# Substitutions in a nanobody directed at YoeB

The target was the bacterial putative mRNA interferase YoeB.

Target sequence: MNYTWEITNEAQLHFDFWSNSNNKSILRKIEKLVKEIDNSPRIGIGKPELLKRDLSGYWSRRINSEHRFVYHINDKDMIITIVSLRFHY

Starting nanobody, numbered sequentially along the chain: QVQLVESGGGLVQAGGSLRLSCVVSGSTISNVWMGWYRQAPGKQRELVAAILSDGVTIYVDSVKGRFTISKDNAKKTVYLQMNSLKPEDTADYFCNLMPGPDFRDGVWGQGTQVTVSS

A model of the two together, with the target as the first chain:
Amino acid sequence: MNYTWEITNEAQLHFDFWSNSNNKSILRKIEKLVKEIDNSPRIGIGKPELLKRDLSGYWSRRINSEHRFVYHINDKDMIITIVSLRFHY
Amino acid sequence: QVQLVESGGGLVQAGGSLRLSCVVSGSTISNVWMGWYRQAPGKQRELVAAILSDGVTIYVDSVKGRFTISKDNAKKTVYLQMNSLKPEDTADYFCNLMPGPDFRDGVWGQGTQVTVSS
Repeated sequence: MNYTWEITNEAQLHFDFWSNSNNKSILRKIEKLVKEIDNSPRIGIGKPELLKRDLSGYWSRRINSEHRFVYHINDKDMIITIVSLRFHY
Repeated sequence: QVQLVESGGGLVQAGGSLRLSCVVSGSTISNVWMGWYRQAPGKQRELVAAILSDGVTIYVDSVKGRFTISKDNAKKTVYLQMNSLKPEDTADYFCNLMPGPDFRDGVWGQGTQVTVSS
């Protein structure tokens, strides 16, 4: 583990949604993305993208065709913040 | 049958520390997501911290740098170390075995009260 992880209130609702959904494939993908991002926050699985416009400065990984894992990287303090785990921008 | 039992709550002065424990019986905890939630009077239960199967820990912003979640897989115990406590941390704290990637029913403990006086 290389980073401390934080989660916004909105993303917490998404986290709870997936936890209660019985969708094993999405839950496994979220965990795999967390592991990948913790090790290499800007490269790896899920087609990492630096977002633009209203979400400039945030990164995205694909969970599936419909949903994205959106996060912010603070390398100075070694913090990653999850801002969304549902829908796409 | 899976059961979760929290302990370690109590009354503490602002700036103080408490360590909550959650003992899990009837399941291992090595491949599950575990969490601590809290509920203040008149508010909805909210996530405080989670620990995923691989040991990655996740915190809500209001407790970052002050709280630490950890686990001991052999003792089937999850901990919440709470430092620099504030009156706004006053709540019932609940341990939760989450429906995670290994897909199992979620389980809640009965809670332990934390009261932080100014």

Every structure and every effect on binding described here was predicted by computation rather than measured.

Candidate 1. The binder received V56->I/M98->I. V56, in CDR2, had rested against target W5 and V34, and M98, in CDR3, against target F15. The pair was predicted to stabilize binding, and this candidate became the parent sequence. I56 kept the old contacts and also reached target D38, I98 stayed on F15, and binder V60 met target I7. The longer branched side chain at 56 may have covered the surface more fully, although neither substitution was tested alone.

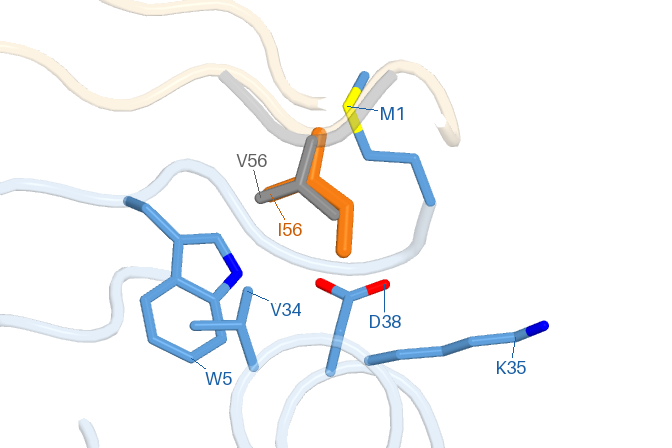
V56->I, with the old side chain in gray, the new one in orange, and target M1, W5, V34, K35 and D38 in blue. Only one of the repeated predictions is pictured each time, with dashes for its possible hydrogen bonds; a bond that most other predictions lack is treated as absent in the text.

Candidate 2. The binder was altered by I58->G/P101->M. I58, in CDR2, had lain against target W5 and I7, while P101, in CDR3, had contacted target L27 and R28, with a backbone hydrogen bond to the latter. The predicted grip was greatly loosened, and the parent sequence was kept. The candidate could not be placed reliably on the target. Removing the hydrophobic side chain at 58 was a plausible cause, but its effect could not be separated from that of the methionine.

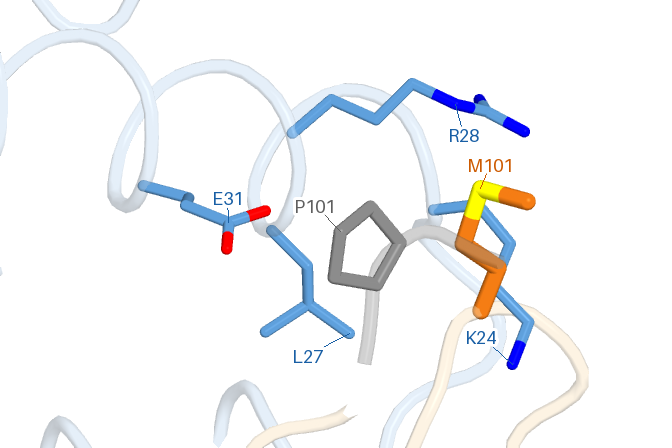
P101->M, laid onto the parent's pose beside target K24, L27, R28 and E31.

Candidate 3. The single substitution T57->G removed a CDR2 side chain that had only grazed target M1 and W5. Predicted binding was stronger than that of the parent sequence, and the glycine was carried forward. G57 remained just as marginal a contact, while binder Y37 lost its hydrogen bond to target D16 and binder P99 its packing against target S19. The contacts did not explain the gain, though glycine may have let the backbone settle more comfortably.

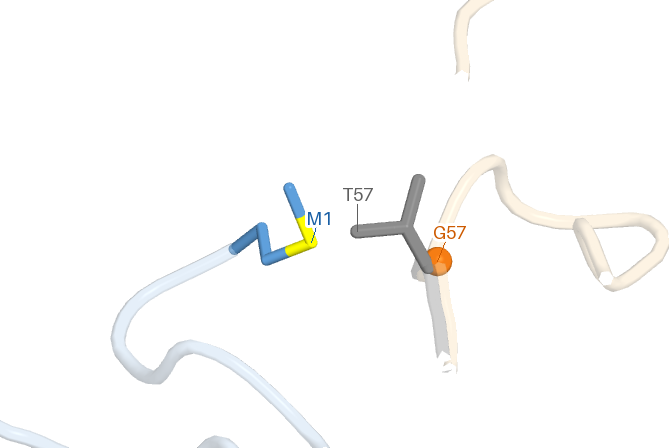
T57->G near target M1.

Candidate 4. The change was Y59->W/P101->E. Y59, in CDR2, had formed backbone-to-backbone hydrogen bonds with target W5 and I7, and P101 had rested on target L27 and R28. The computed effect was strongly destabilizing for binding, and both substitutions were discarded. W59 preserved the backbone bonds and touched target T4. E101 formed a salt bridge with R28 but left L27, and binder D102 lost its own bridge to R28. The glutamate may therefore have merely exchanged one ion pair for another at the cost of hydrophobic contact, although the tryptophan could also have been responsible.

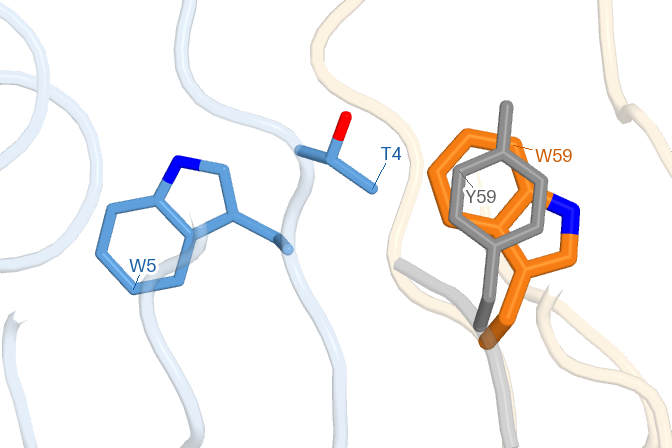
Y59->W beside target T4 and W5.

Candidate 5. This candidate combined I56->T/Y59->F/R104->W. I56 had contacted target W5, V34 and D38, Y59 had paired with the target backbone, and R104, in CDR3, had leaned on target N22. The modelled grip loosened, so the parent sequence stood. F59 and W104 reproduced the earlier contacts, whereas T56 no longer reached D38. Placing a hydroxyl group against the nonpolar W5 and V34 was one likely cost.

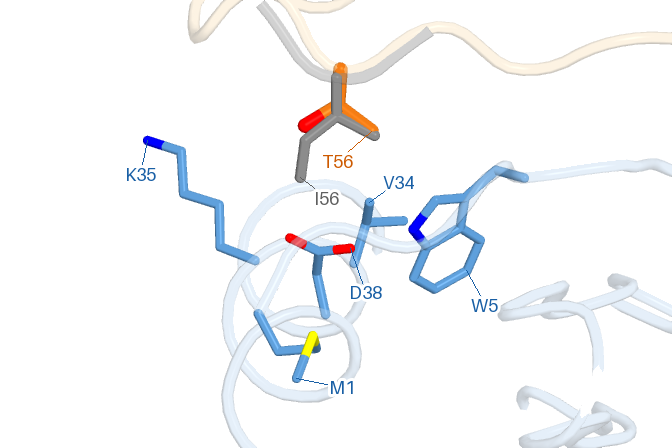
I56->T among target M1, W5, V34, K35 and D38.

Candidate 6. The substitutions were S53->A/R104->H. S53, in CDR2, had hydrogen-bonded to target E31 through both backbone and side chain, and R104 had touched target N22. Binding was predicted to be stronger than the parent's, and both were adopted. A53 only brushed E31, and H104 made no lasting contact with the target. These diminished contacts did not account for the improvement, but they suggested that the serine hydroxyl was dispensable.

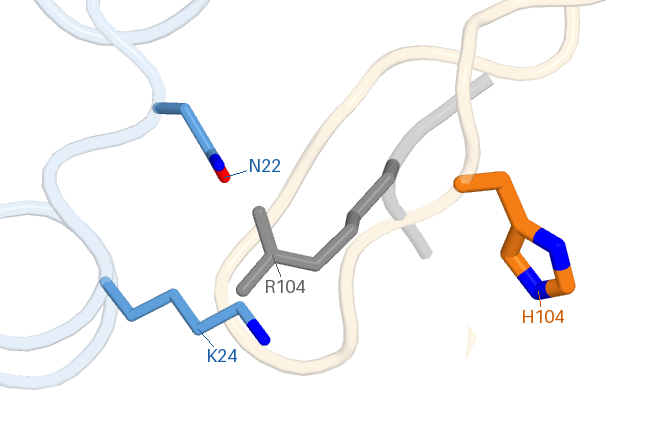
R104->H near target N22 and K24.

Candidate 7. CDR3 was changed by G100->L/P101->Y/H104->R. G100 had scarcely reached target L27, P101 had contacted target L27 and R28, and H104 had lacked a steady partner. The combination was predicted to stabilize binding and became the parent sequence. L100 lay against target L27 and E31 and took over the backbone hydrogen bond to R28 from position 101. Y101 rested on R28, and the restored R104 made a backbone hydrogen bond to target K24. Elsewhere, binder W33 shifted its packing from target E31 to I30, and target F15 gained binder L47 while losing I98. Leucine probably supplied nonpolar surface that glycine lacked, though the credit belonged to the whole set.

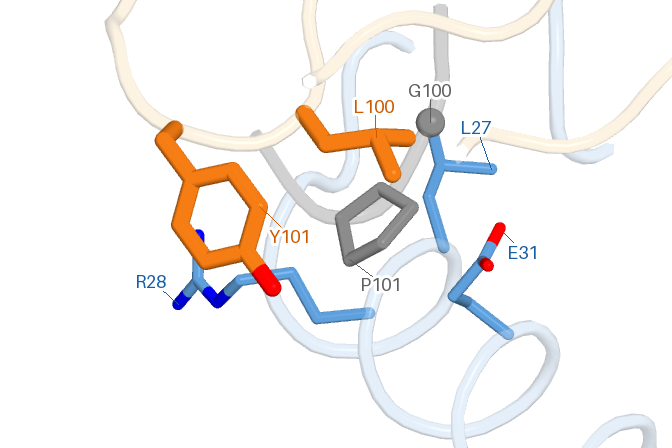
G100->L and P101->Y beside target L27, R28 and E31, with the old binder laid onto the new pose.

Candidate 8. CDR2 was altered by L52->R/G57->M. L52 had sat against target E31 and V34, and G57 had skimmed target M1 and W5. The predicted grip became far looser, and the pair was dropped. No dependable arrangement of the complex emerged. Arginine may have been too long and polar for the surface at V34, despite the nearby glutamate, or methionine may have removed backbone freedom that glycine had provided.

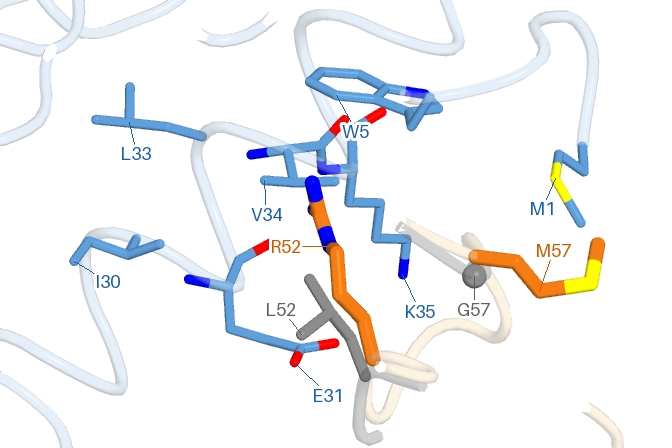
L52->R and G57->M, laid onto the parent's pose near target M1, W5, E31 and V34.

Candidate 9. D105->S replaced a CDR3 residue that had hydrogen-bonded to target N22. Predicted binding was about on par with that of the parent sequence, which was retained. S105 made only glancing contact with N22. The lost bond evidently contributed little, as is common for polar contacts that compete with water.

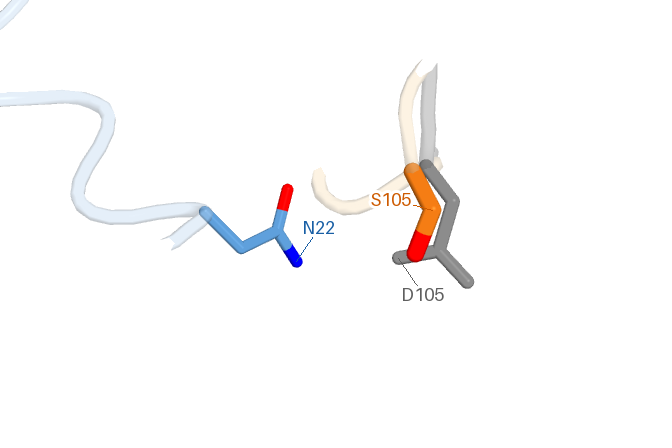
D105->S beside target N22.

Candidate 10. The change was W33->K/L100->W. W33, in CDR1, had covered target F15, L27 and I30 and hydrogen-bonded to target E31, while L100 had engaged target L27, R28 and E31. The prediction was a large destabilization of binding, and neither substitution was kept. The modelled complex was too uncertain to assign contacts. Lysine probably could not replace the broad indole ring on this hydrophobic patch, and tryptophan at 100 may have crowded it.

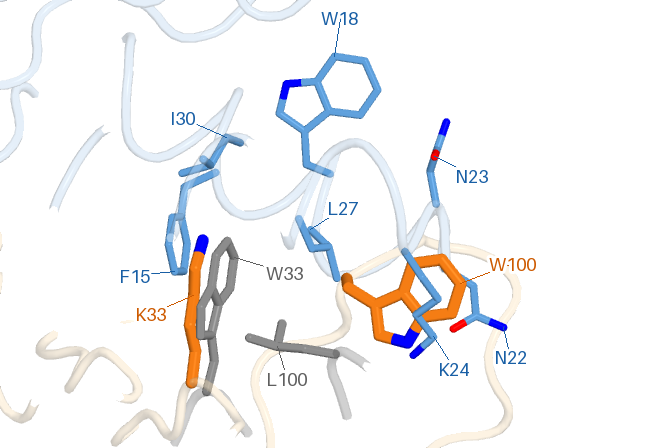
W33->K and L100->W, laid onto the parent's pose near target F15, W18, K24, L27 and I30.

Candidate 11. The binder received Y59->W/L100->N/D105->E. Y59 had paired with the backbone of target W5 and I7, L100 had lain on target L27 and E31, and D105 had bonded to target N22. The computed grip loosened sharply, leaving the parent sequence in place. W59 again added target T4, but N100 only grazed L27 and lost the backbone bond to target R28, and E105 found no steady partner. Binder Y37 also parted from target D16. Since candidate 9 had tolerated losing the N22 bond, the polar residue at 100 and the tryptophan at 59 were the likelier causes.

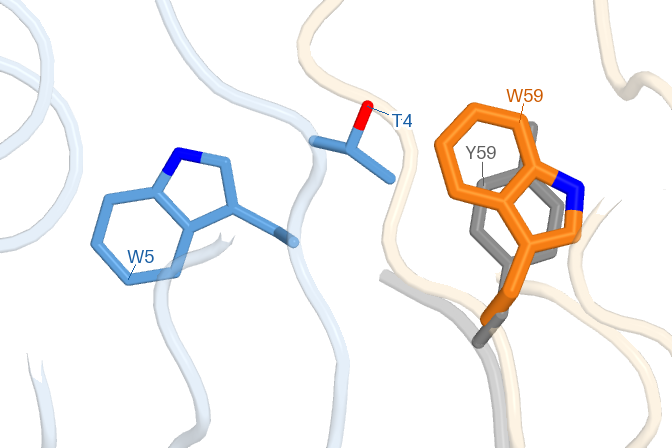
Y59->W with target T4 and W5.

Candidate 12. This candidate carried Y59->N/I98->N/L100->Y. Y59 had bonded to the target backbone, I98 had by now come to rest on target S19, and L100 had engaged target L27, R28 and E31. Binding was expected to be far weaker than the parent's, and the candidate was set aside. N59 kept the backbone bonds, but neighboring binder I58 lost target W5, and N98 only brushed S19 and L27. Y100 touched target K24, L27 and R28 without the backbone bond or the E31 contact. Poorer nonpolar fit in both loops may have contributed.

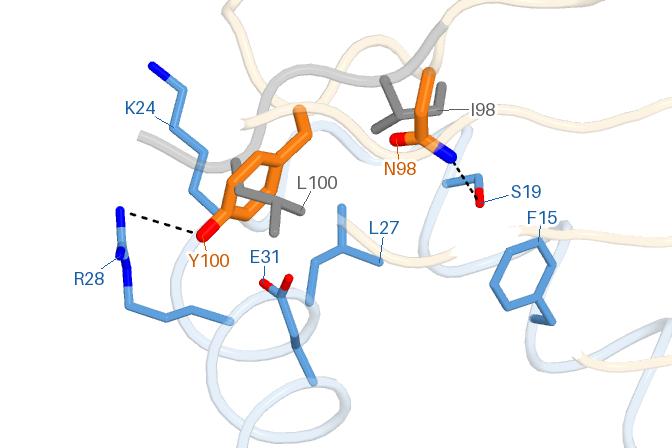
I98->N and L100->Y among target F15, S19, K24, L27, R28 and E31.

Candidate 13. The substitutions were D54->S/I56->V, both in CDR2. D54 had made a backbone hydrogen bond to target E31 while holding a like charge close to it, and I56 had contacted target M1, W5, V34 and D38. The predicted effect on binding was roughly neutral, and the parent sequence was kept. S54 retained the backbone bond and added a side-chain bond to E31, V56 gave up M1 and D38, and binder D105 lost its bond to target N22. Relief of repulsion may have offset the reduced packing, or both changes may have mattered little.

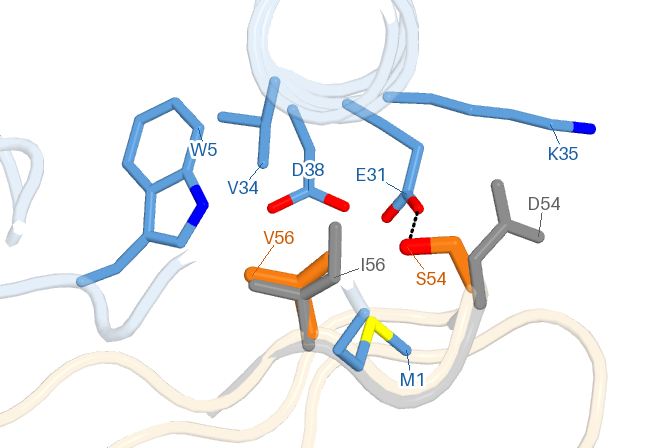
D54->S and I56->V near target M1, W5, E31, V34, K35 and D38.

Candidate 14. The binder was altered by Y59->W/I98->D. Y59 had paired with target W5 and I7, and I98 had touched target S19. The predicted grip was much loosened, and the pair was rejected. No trustworthy placement was obtained. Burying a charge at 98 could have been costly, but candidates 4 and 11 had also fared badly with W59, so either substitution could have been at fault.

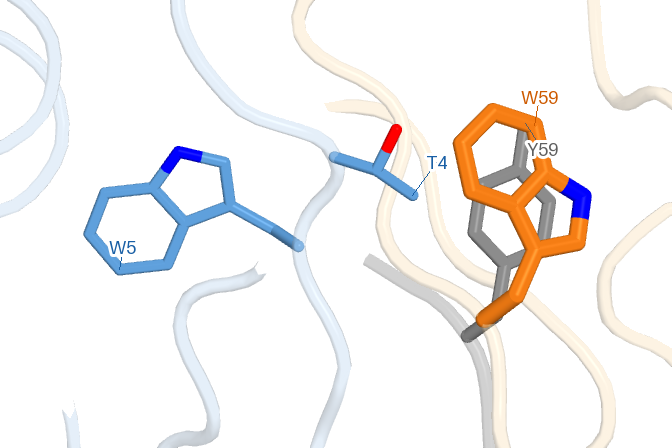
Y59->W alongside target T4 and W5.

Candidate 15. The change was I56->Y/P99->Q. I56 had nestled among target M1, W5, V34 and D38, and P99, in CDR3, had made a backbone hydrogen bond to target K24. Computed binding was far weaker than that of the parent sequence, which stayed unchanged. The binder's position on the target was left uncertain. Tyrosine may have been too bulky for the site, and losing proline may have made CDR3 less rigid.

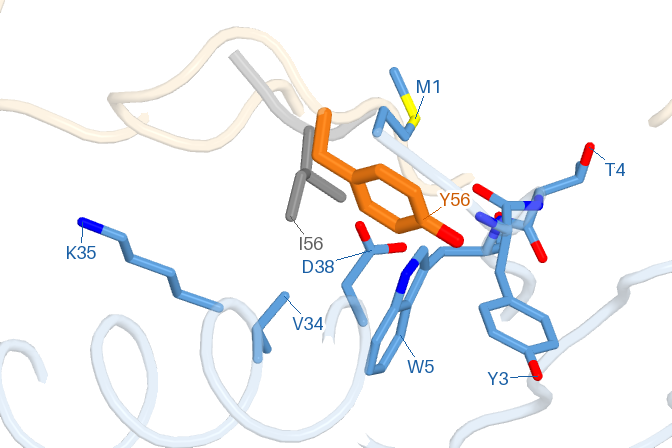
I56->Y, laid onto the parent's pose near target M1, Y3, W5, V34 and D38.

Candidate 16. I56->Q alone replaced the residue lying against target M1, W5, V34 and D38. It was predicted to be strongly destabilizing for binding and was not adopted. Although the new contacts could not be modelled reliably, the loss was traceable to this one position. Together with the valine, threonine and tyrosine candidates, it suggested that the site preferred a compact, branched, nonpolar side chain.

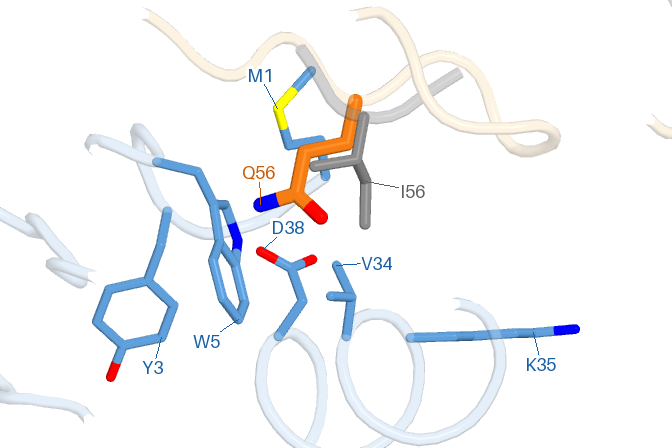
I56->Q, laid onto the parent's pose among target M1, Y3, W5, V34, K35 and D38.

The best design overall was candidate 7, whose predicted binding was far better than that of the starting nanobody. It differed from the start by S53->A/V56->I/T57->G/M98->I/G100->L/P101->Y.

Final sequence: QVQLVESGGGLVQAGGSLRLSCVVSGSTISNVWMGWYRQAPGKQRELVAAILADGIGIYVDSVKGRFTISKDNAKKTVYLQMNSLKPEDTADYFCNLIPLYDFRDGVWGQGTQVTVSS

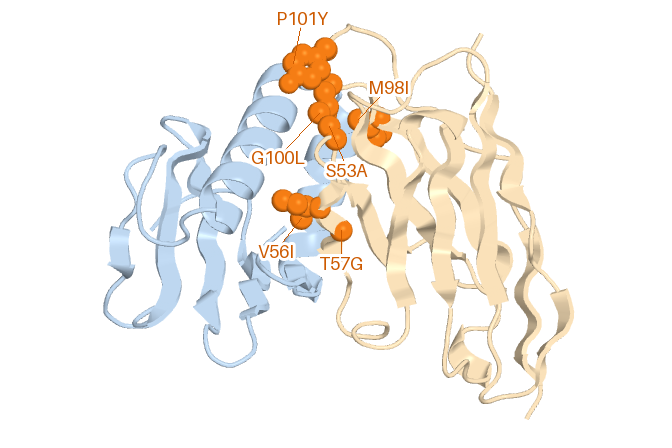
The whole final complex, with the target in pale blue, the binder in pale orange, and the side chains that differ from the start as orange spheres.

The predictions favored a binder that covered the target's nonpolar surface with well-fitted hydrophobic side chains. In CDR2 this meant aliphatic residues at 52, 56 and 58, which together covered target W5, I7, V34 and I82. Glycine was preferred to threonine at 57, and binder Y59 paired its backbone with the target strand, beside a salt bridge from binder K64 to target E6. On the helical face, the favored design placed the aromatic binder W33 over target F15, L27 and I30, with binder I98 on target S19, L100 on L27 and E31, and Y101 on R28. Side-chain hydrogen bonds from binder positions 53 and 105 appeared dispensable.

The clearest substitution to avoid was glutamine at 56. The predictions also disfavored candidates with threonine or tyrosine at 56, glycine at 58, tryptophan at 59, a charge at 33, 52, 98 or 101, or a polar or aromatic replacement for L100, although each of these was seen only alongside other substitutions.